# A nanobody against Escherichia coli lysozyme

The target is lysozyme from Escherichia coli: ATKYKVHTDIAGVSTVCEGITGPDVIKGKTYTRSECDALLAKHIQVAKRVVDSKIKVAVPDTFRASMYSFTFNVGGGAYSGSTMLKLTNQGRLREACEQLYRWTYYR

The starting nanobody, numbered sequentially along its chain, is: QVQLQESGGGLVQPGGSLRLSCAASGFTPSILLRRWYRQAPGEEREFVAFIKTLGGRSNYADSVKGRFTISRDNGKNTLYLQMNSLKPEDTAVYFCVAILVTARTSWGQGTQVTVSS

Predicted complex (target, then binder):
Amino acid sequence: ATKYKVHTDIAGVSTVCEGITGPDVIKGKTYTRSECDALLAKHIQVAKRVVDSKIKVAVPDTFRASMYSFTFNVGGGAYSGSTMLKLTNQGRLREACEQLYRWTYYR
Amino acid sequence: QVQLQESGGGLVQPGGSLRLSCAASGFTPSILLRRWYRQAPGEEREFVAFIKTLGGRSNYADSVKGRFTISRDNGKNTLYLQMNSLKPEDTAVYFCVAILVTARTSWGQGTQVTVSS
């Protein structure tokens, strides 16, 4: 069975499995595939809950999936305070996508 | 549904280099991160590298760190693995894997890399 050790990334952040960071990551612990799947599912659900709780308008599935991916990568706090979310809730979806595009390309 | 297709495998001498590609198609906005795994004959699948879809963060197994580089094409759904300083122990079928917003995984069919004199 595949075993997953905690690694320190180039920024010094403890990372395990498919890039899981934060307080769930225990230095020195070796994780099983089942534990990694549980952590991944937990972190995906957190991102989805934040996005779903903050969007107040109907949006296409592709747009919503992009917000999940963004939030999974940057965190719920950053999404909740973003211009992207503000524009989304004003129905200005194209402008919200432009915010995501700028984040992706100008970083 | 996301479909993945690997390419770029082959036979190479020790010390040589190969660049693997993984093209993604289907509902690609659902992809959270992508990774490479490999499996040598008679061995379990082994993590090689991952990269997140946004932010470009990546990480590597200790056995390949400094020799392999994972990357992706901006604006395209293609993942790459640049493999330098190849050793016989790198011989394996290499798999591209995508992790989706559903927490499910999508696997490619694999591409054979053989490092032999």
């Amino acid at each position: 069975a595949t075993k997953y050790k905690v690694h320190t990334d180039i920024a010094g952040v403890s990372t395990v499995c498919e890039g899981i960071t934060g307080p769930d990551v225990i230095k020195g612990k070796t994780y099983t595939r089942s534990e990694c799947d549980a952590l991944l599912a937990k972190h995906i659900q957190v991102a989805k809950r934040v996005v779903d709780s903050k969007i107040k308008v109907a949006v296409p599935d592709t747009f919503r999936a992009s917000m999940y991916s963004f939030t999974f990568n940057v965190g719920g706090g950053a999404y909740s305070g973003s211009t992207m979310l503000k524009l989304t809730n004003q129905g200005r979806l194209r402008e919200a996508c432009e915010q995501l595009y700028r984040w992706t390309y100008y970083r | 549904q996301v479909q993945l297709q690997e390419s770029g495998g082959g036979l190479v001498q020790p010390g040589g280099s190969l660049r693997l590609s993984c093209a993604a198609s289907g509902f690609t906005p659902s992809i959270l991160l992508r990774r490479w795994y490999r499996q040598a004959p008679g061995e379990e699948r082994e993590f090689v590298a991952f990269i997140k879809t946004l932010g470009g963060r990546s990480n590597y197994a200790d056995s390949v760190k400094g020799r392999f580089t994972i990357s992706r094409d901006n604006g395209k759904n293609t993942l790459y693995l640049q493999m330098n300083s190849l050793k016989p122990e790198d011989t394996a079928v290499y798999f591209c894997v995508a992790i989706l917003v559903t927490a499910r995984t999508s696997w490619g069919q694999g591409t054979q890399v053989t490092v032999s004199s």

All structures and binding effects described here are computed predictions, and none has been measured.

## Around target E18 and Y68

Trial 1 combines F50Y in CDR2 with V101G in CDR3, and comes out far behind the starting design in the prediction. In the template (the best design so far), binder F50 rests against target E18 and binder V101 against target Y68. The variant cannot be placed reliably, so its contacts are unknown. The added hydroxyl may crowd E18, or glycine may give up useful packing and loosen the loop.

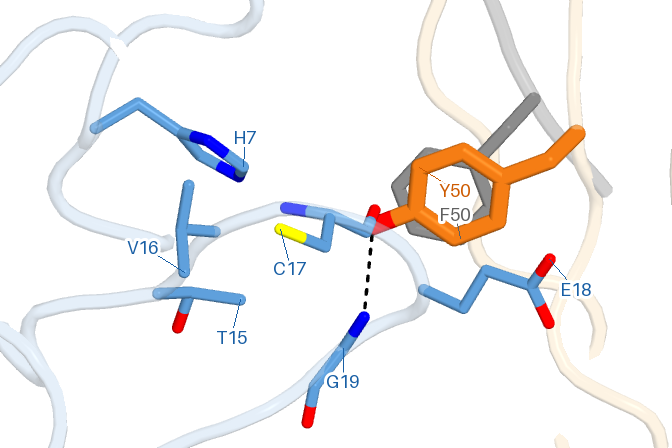
F50Y near target H7, T15, E18 and G19, with the old side chain in gray, the new one in orange and target residues in blue. Here and below, any dashes link polar atoms that lie close in one sampled model; a bond that most other predictions lack is treated as absent in the text.

Trial 2 makes R35K in CDR1 and L54E in CDR2, and predicted binding is essentially unchanged. Lysine keeps the arginine's salt bridge to target E18 and now lies against that residue, though its positive charge is still close to target R33. Binder L54 touches target F70, N73, W103 and T104, whereas glutamate keeps N73 and forms a hydrogen bond to T104. A polar bond may be making up for lost hydrophobic contact, but the two substitutions could also offset each other. The template stays.

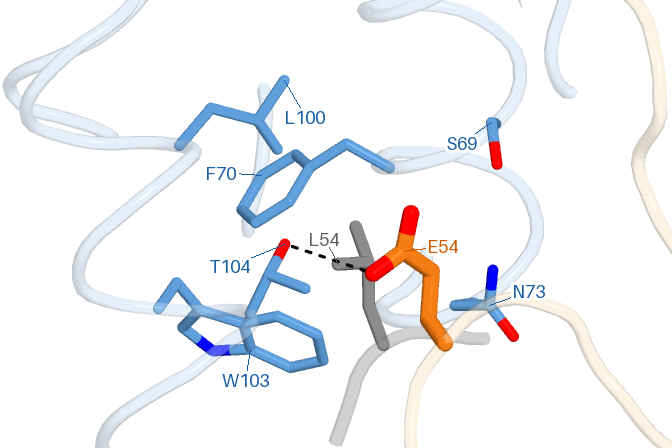
L54E among target F70, N73, W103 and T104.

Trial 3, L33Y in CDR1 with L54V, is predicted to be deleterious. Binder L33 normally lies against target E18 and F72, and the variant has no dependable placement. Tyrosine may be too large for that space, or the shorter, branched valine may fit poorly where L54 meets the target's aromatic rings.

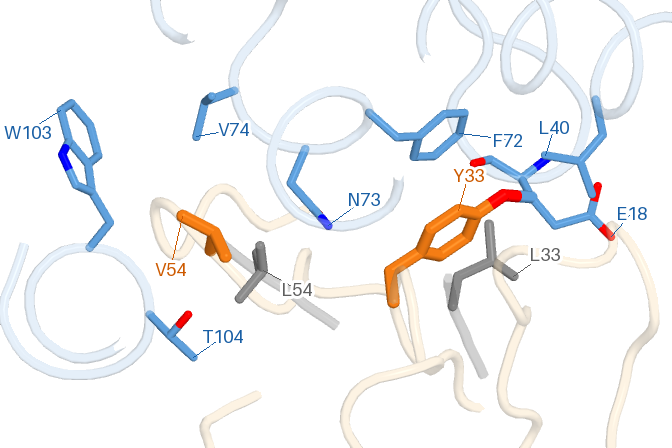
L54V and L33Y with target E18, F72, N73, W103 and T104.

In trial 4, V101M alone reduces predicted binding. Valine sits against target Y68, while the methionine variant has no well-defined binding mode. Both are hydrophobic, so I infer that shape matters here: a long, flexible side chain may not stand in for a compact, branched one.

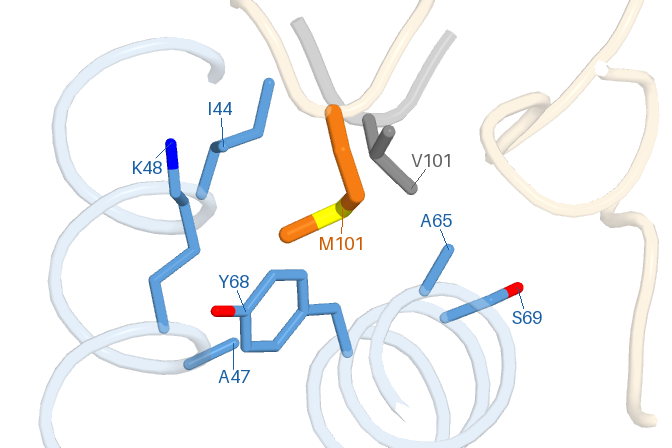
V101M beside target I44, K48, A65 and Y68.

## CDR2 and target N73

Trial 5 introduces G55S, and predicted binding is improved. Glycine only grazes target W103. Serine makes fuller contact with that ring and hydrogen-bonds to target N73 through both backbone and side chain. Binder L33 also gains contact with target L40, and binder L54 with target S69. A small hydroxyl suits the asparagine amide, and giving up glycine may steady the loop. G55S enters the template.

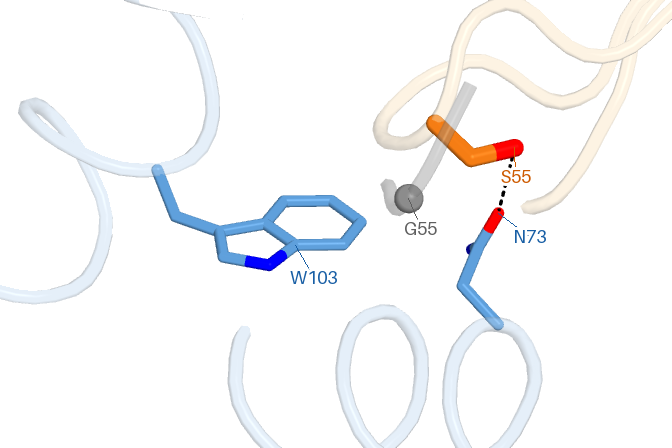
G55S next to target N73 and W103.

Trial 6 pairs F50R with L54P, and the predicted effect is strongly negative. The template has binder F50 against target E18 and binder L54 against target S69, F70, N73 and W103; the variant's position is uncertain. Arginine might seem a good partner for E18, but binder R35 already fills that role, and proline removes a backbone NH and restricts the loop. Either substitution could be responsible.

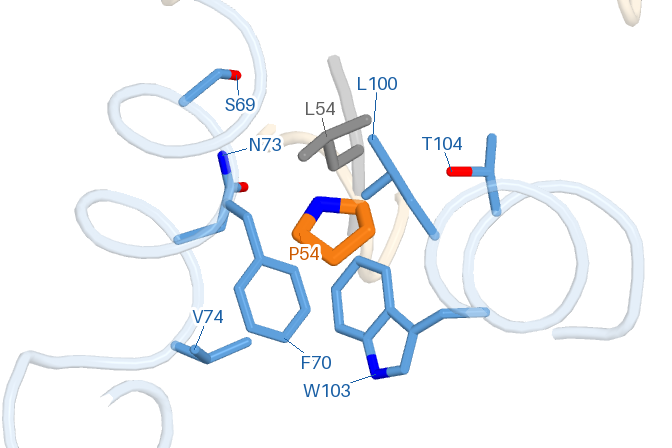
L54P, with the variant laid onto the earlier design's pose, near target S69, F70, N73 and W103.

Trial 7, K52R with L54H, comes out ahead in the prediction. Binder K52 simply lies against target F72 and N73. Arginine keeps those contacts, reaches target G19, and hydrogen-bonds to the backbone of target E18, G19 and F72, a job well suited to its broad guanidinium group. Histidine retains the leucine's contacts with target S69, F70 and N73, exchanges W103 for target L100, and hydrogen-bonds to S69 and T104.

Elsewhere, binder I31 gains a backbone hydrogen bond to target S69 and binder R57 a salt bridge to target D9, while binder L33 loses target L40. The richer polar network plausibly explains the gain, though neither substitution can be credited separately. Both are carried forward.

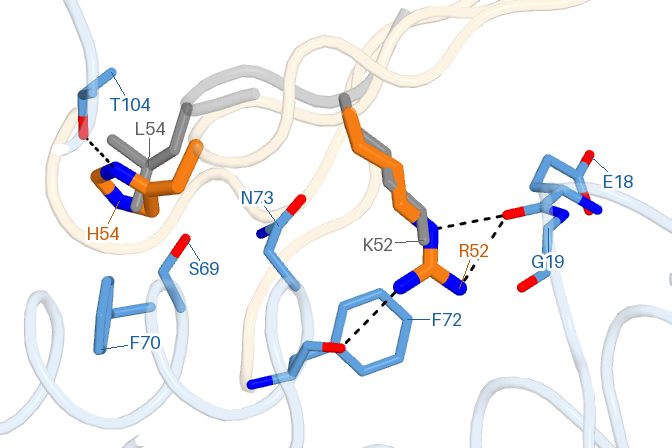
L54H and K52R with target E18, G19, S69, F72, N73 and T104.

Trial 8 tries T53W, between those two positions, and is expected to hurt badly. Threonine lightly brushes target S69, N73 and T104, and tryptophan, for all its size, only brushes N73. Binder H54 loses target F70 and L100, and binder F27 loses target D61, although binder V101 picks up target S69. The indole appears to disturb its neighbour while supplying little contact of its own.

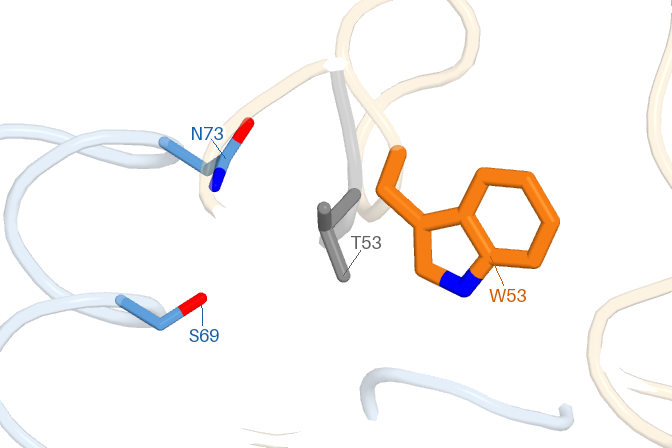
T53W near target S69 and N73.

## Around target A65, S69 and F72

In trial 9, S30T in CDR1 sharply reduces predicted binding. Serine is in marginal contact with target A65, and threonine with A65 and S69. New hydrogen bonds join the binder P29 backbone to target S69 and binder N77 to target Y105, and binder H54 settles against target T104. However, binder F27 loses target D61 and A65, and H54 loses its packing against S69. The extra methyl may shift CDR1, but these mixed changes do not explain so large a drop.

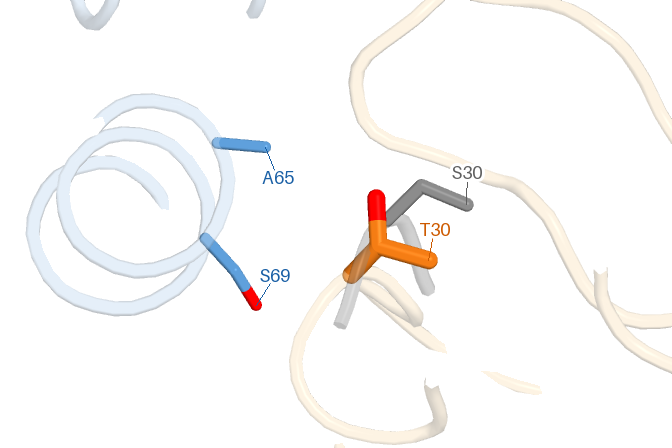
S30T beside target A65 and S69.

Trial 10 makes R52F, which is predicted to be strongly deleterious. The variant finds no reliable position on the target. A phenyl ring cannot donate the arginine's hydrogen bonds to the backbone of target E18, G19 and F72. Since the earlier lysine also supports a modelled complex, this site probably wants a long, positively charged side chain, despite the nearby F72 ring.

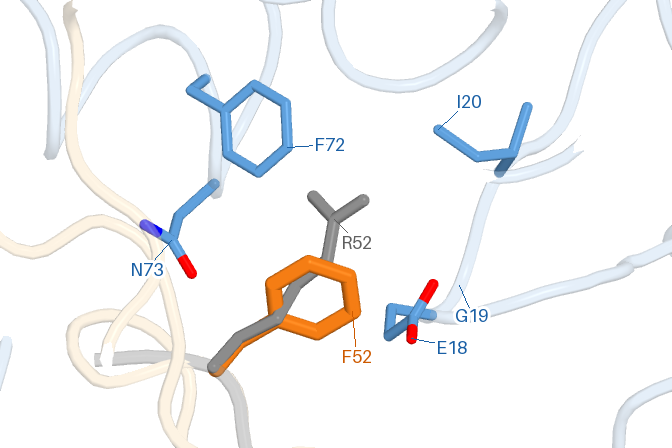
R52F, with the variant laid onto the earlier design's pose, near target E18, G19, F72 and N73.

Trial 11 combines L32S in CDR1 with V101L and falls far behind in the prediction. In the template, binder L32 nestles against target I44, S69 and F72, while binder V101 touches target Y68 and makes a backbone hydrogen bond to target K48. The variant's contacts cannot be read with confidence. Serine would leave a largely hydrophobic patch poorly covered, and leucine may be too long at 101, but their effects cannot be separated.

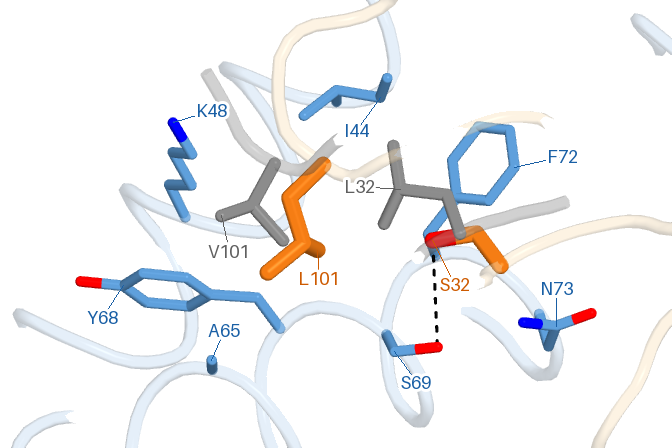
V101L and L32S with target I44, K48, Y68, S69 and F72.

## The flanks, from target D9 to T62

For trial 12, R57Y in CDR2, the predicted effect is negative. Arginine forms a salt bridge with target D9 and a hydrogen bond to the target G19 backbone. Tyrosine instead hydrogen-bonds to target H7 and lies across H7, T15, E18 and G19. In CDR1, binder F27 loses target D61 and A65, and the backbone bond to target S69 passes from binder I31 to P29. The broader contact apparently does not repay the lost charge pair and these shifts.

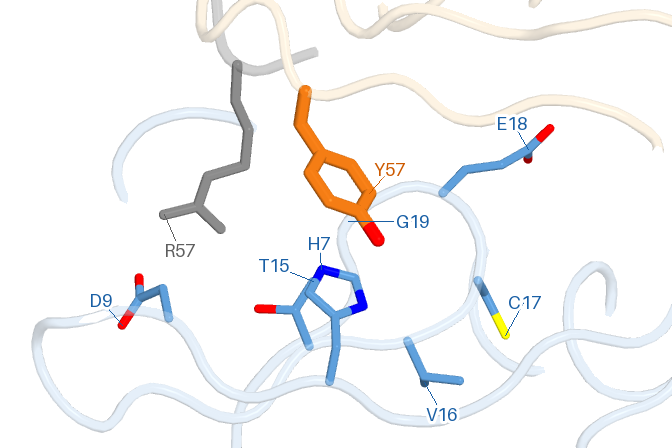
R57Y among target H7, D9, T15, E18 and G19.

Trial 13 tests V101Y, and predicted binding is greatly reduced. Tyrosine keeps the contact with target Y68 and spreads onto target K48 and A65, but the backbone hydrogen bond to K48 disappears. The ring may push CDR3 out of position. With glycine, methionine and leucine also appearing only in variants that fall behind, valine's size and shape seem a close match for this site.

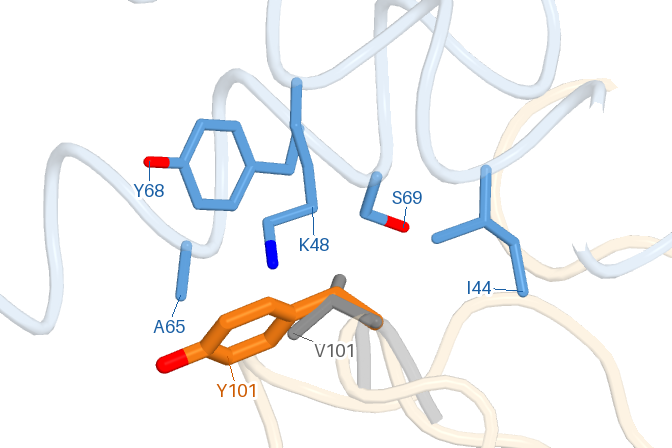
V101Y against target K48, A65 and Y68.

Trial 14, L100Y in CDR3, is expected to hurt. Both leucine and tyrosine only skim target I44, so the local contacts offer no explanation. Farther away, binder F27 loses target D61, T62 and A65, while binder S30 and V101 gain A65 and the binder P29 backbone bonds to target S69. The cost may be indirect, through displacement of F27.

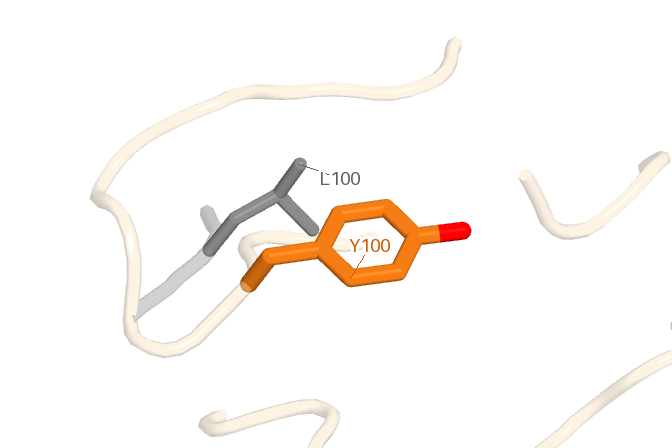
L100Y, with no target residue close enough to be drawn.

Trial 15 makes P29A in CDR1, which is predicted to be beneficial. Proline rests on target T62, whereas alanine makes only light contact with target T62, A65, S66 and S69. No new bond accounts for the gain. Removing the ring may let the loop lie more comfortably along this helical surface. P29A joins the template.

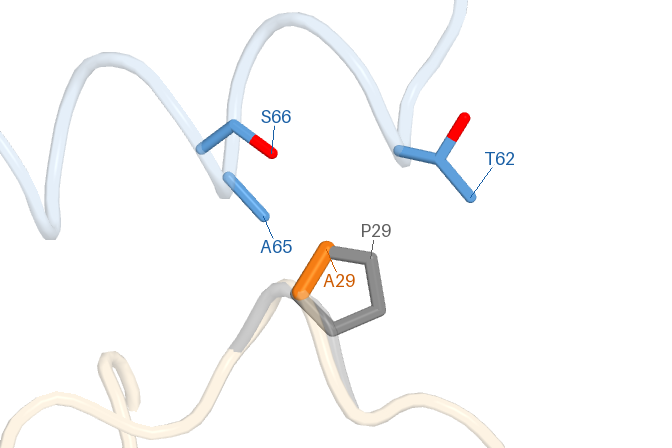
P29A near target T62, A65 and S66.

Trial 16, R35P with R57G, comes out far behind in the prediction. In the template, binder R35 forms a salt bridge with target E18, and binder R57 forms one with target D9 while hydrogen-bonding to target T15 and the G19 backbone. The variant cannot be positioned with confidence. Neither new residue can pair with a carboxylate, and proline may also distort the binder's strand. Any relief of the repulsion between binder R35 and target R33 seems insufficient to compensate.

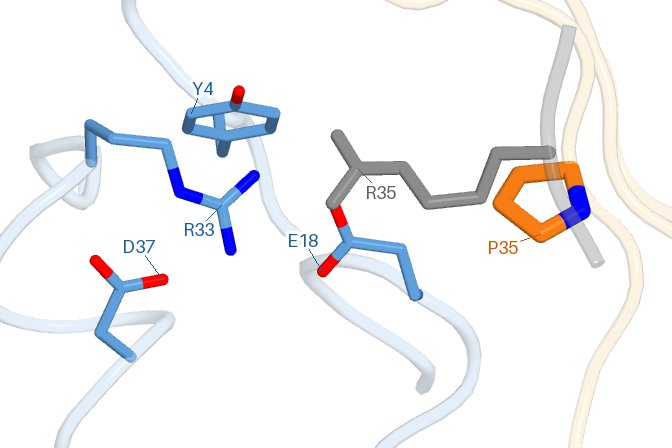
R35P near target Y4, E18, R33 and D37.

## The whole interface

The best design overall is that of trial 15, carrying P29A, K52R, L54H and G55S. It is far ahead of the start in predicted binding, and its interface is modelled with confidence.

Its sequence is: QVQLQESGGGLVQPGGSLRLSCAASGFTASILLRRWYRQAPGEEREFVAFIRTHSGRSNYADSVKGRFTISRDNGKNTLYLQMNSLKPEDTAVYFCVAILVTARTSWGQGTQVTVSS

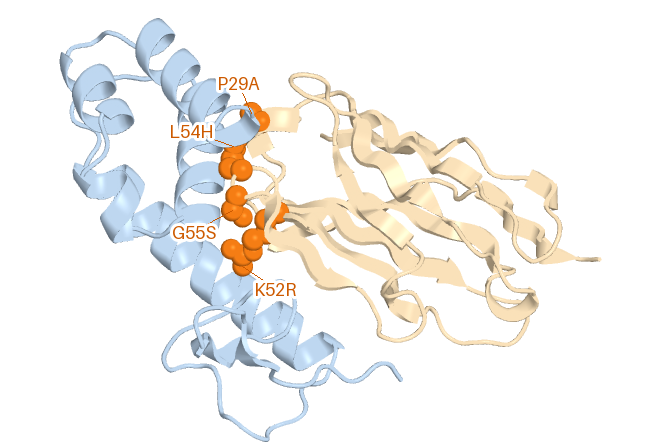
The whole final complex, with the target in pale blue, the binder in pale orange and the side chains that differ from the start as orange spheres.

The predictions favor a binder whose CDR2 meets this target with hydrogen-bonding side chains. In the final model, binder R52 bonds to the backbone of target E18 and F72, and binder H54 bonds to target T104 while lying against S69, F70, N73 and L100. A small serine at binder 55 touches target N73, and its backbone now bonds to target R107. The target's acidic residues are best met with positive charge: arginine at binder 57 for D9, and arginine or perhaps lysine at 35 for E18.

Around this polar network, the predictions favor keeping the hydrophobic contacts: binder F27 on target T62 and A65, L32 on I44 and F72, L33 on E18 and F72, F50 on E18, and a compact V101 on Y68. The support for L32, L33 and F50 is less direct, since each changes only alongside another substitution. Alanine is preferred to proline at binder 29.

They disfavor aromatic replacements for the arginines at binder 52 and 57, longer or bulkier side chains at 101, and added bulk at 30, 53 and 100, even though those three positions hardly contact the target.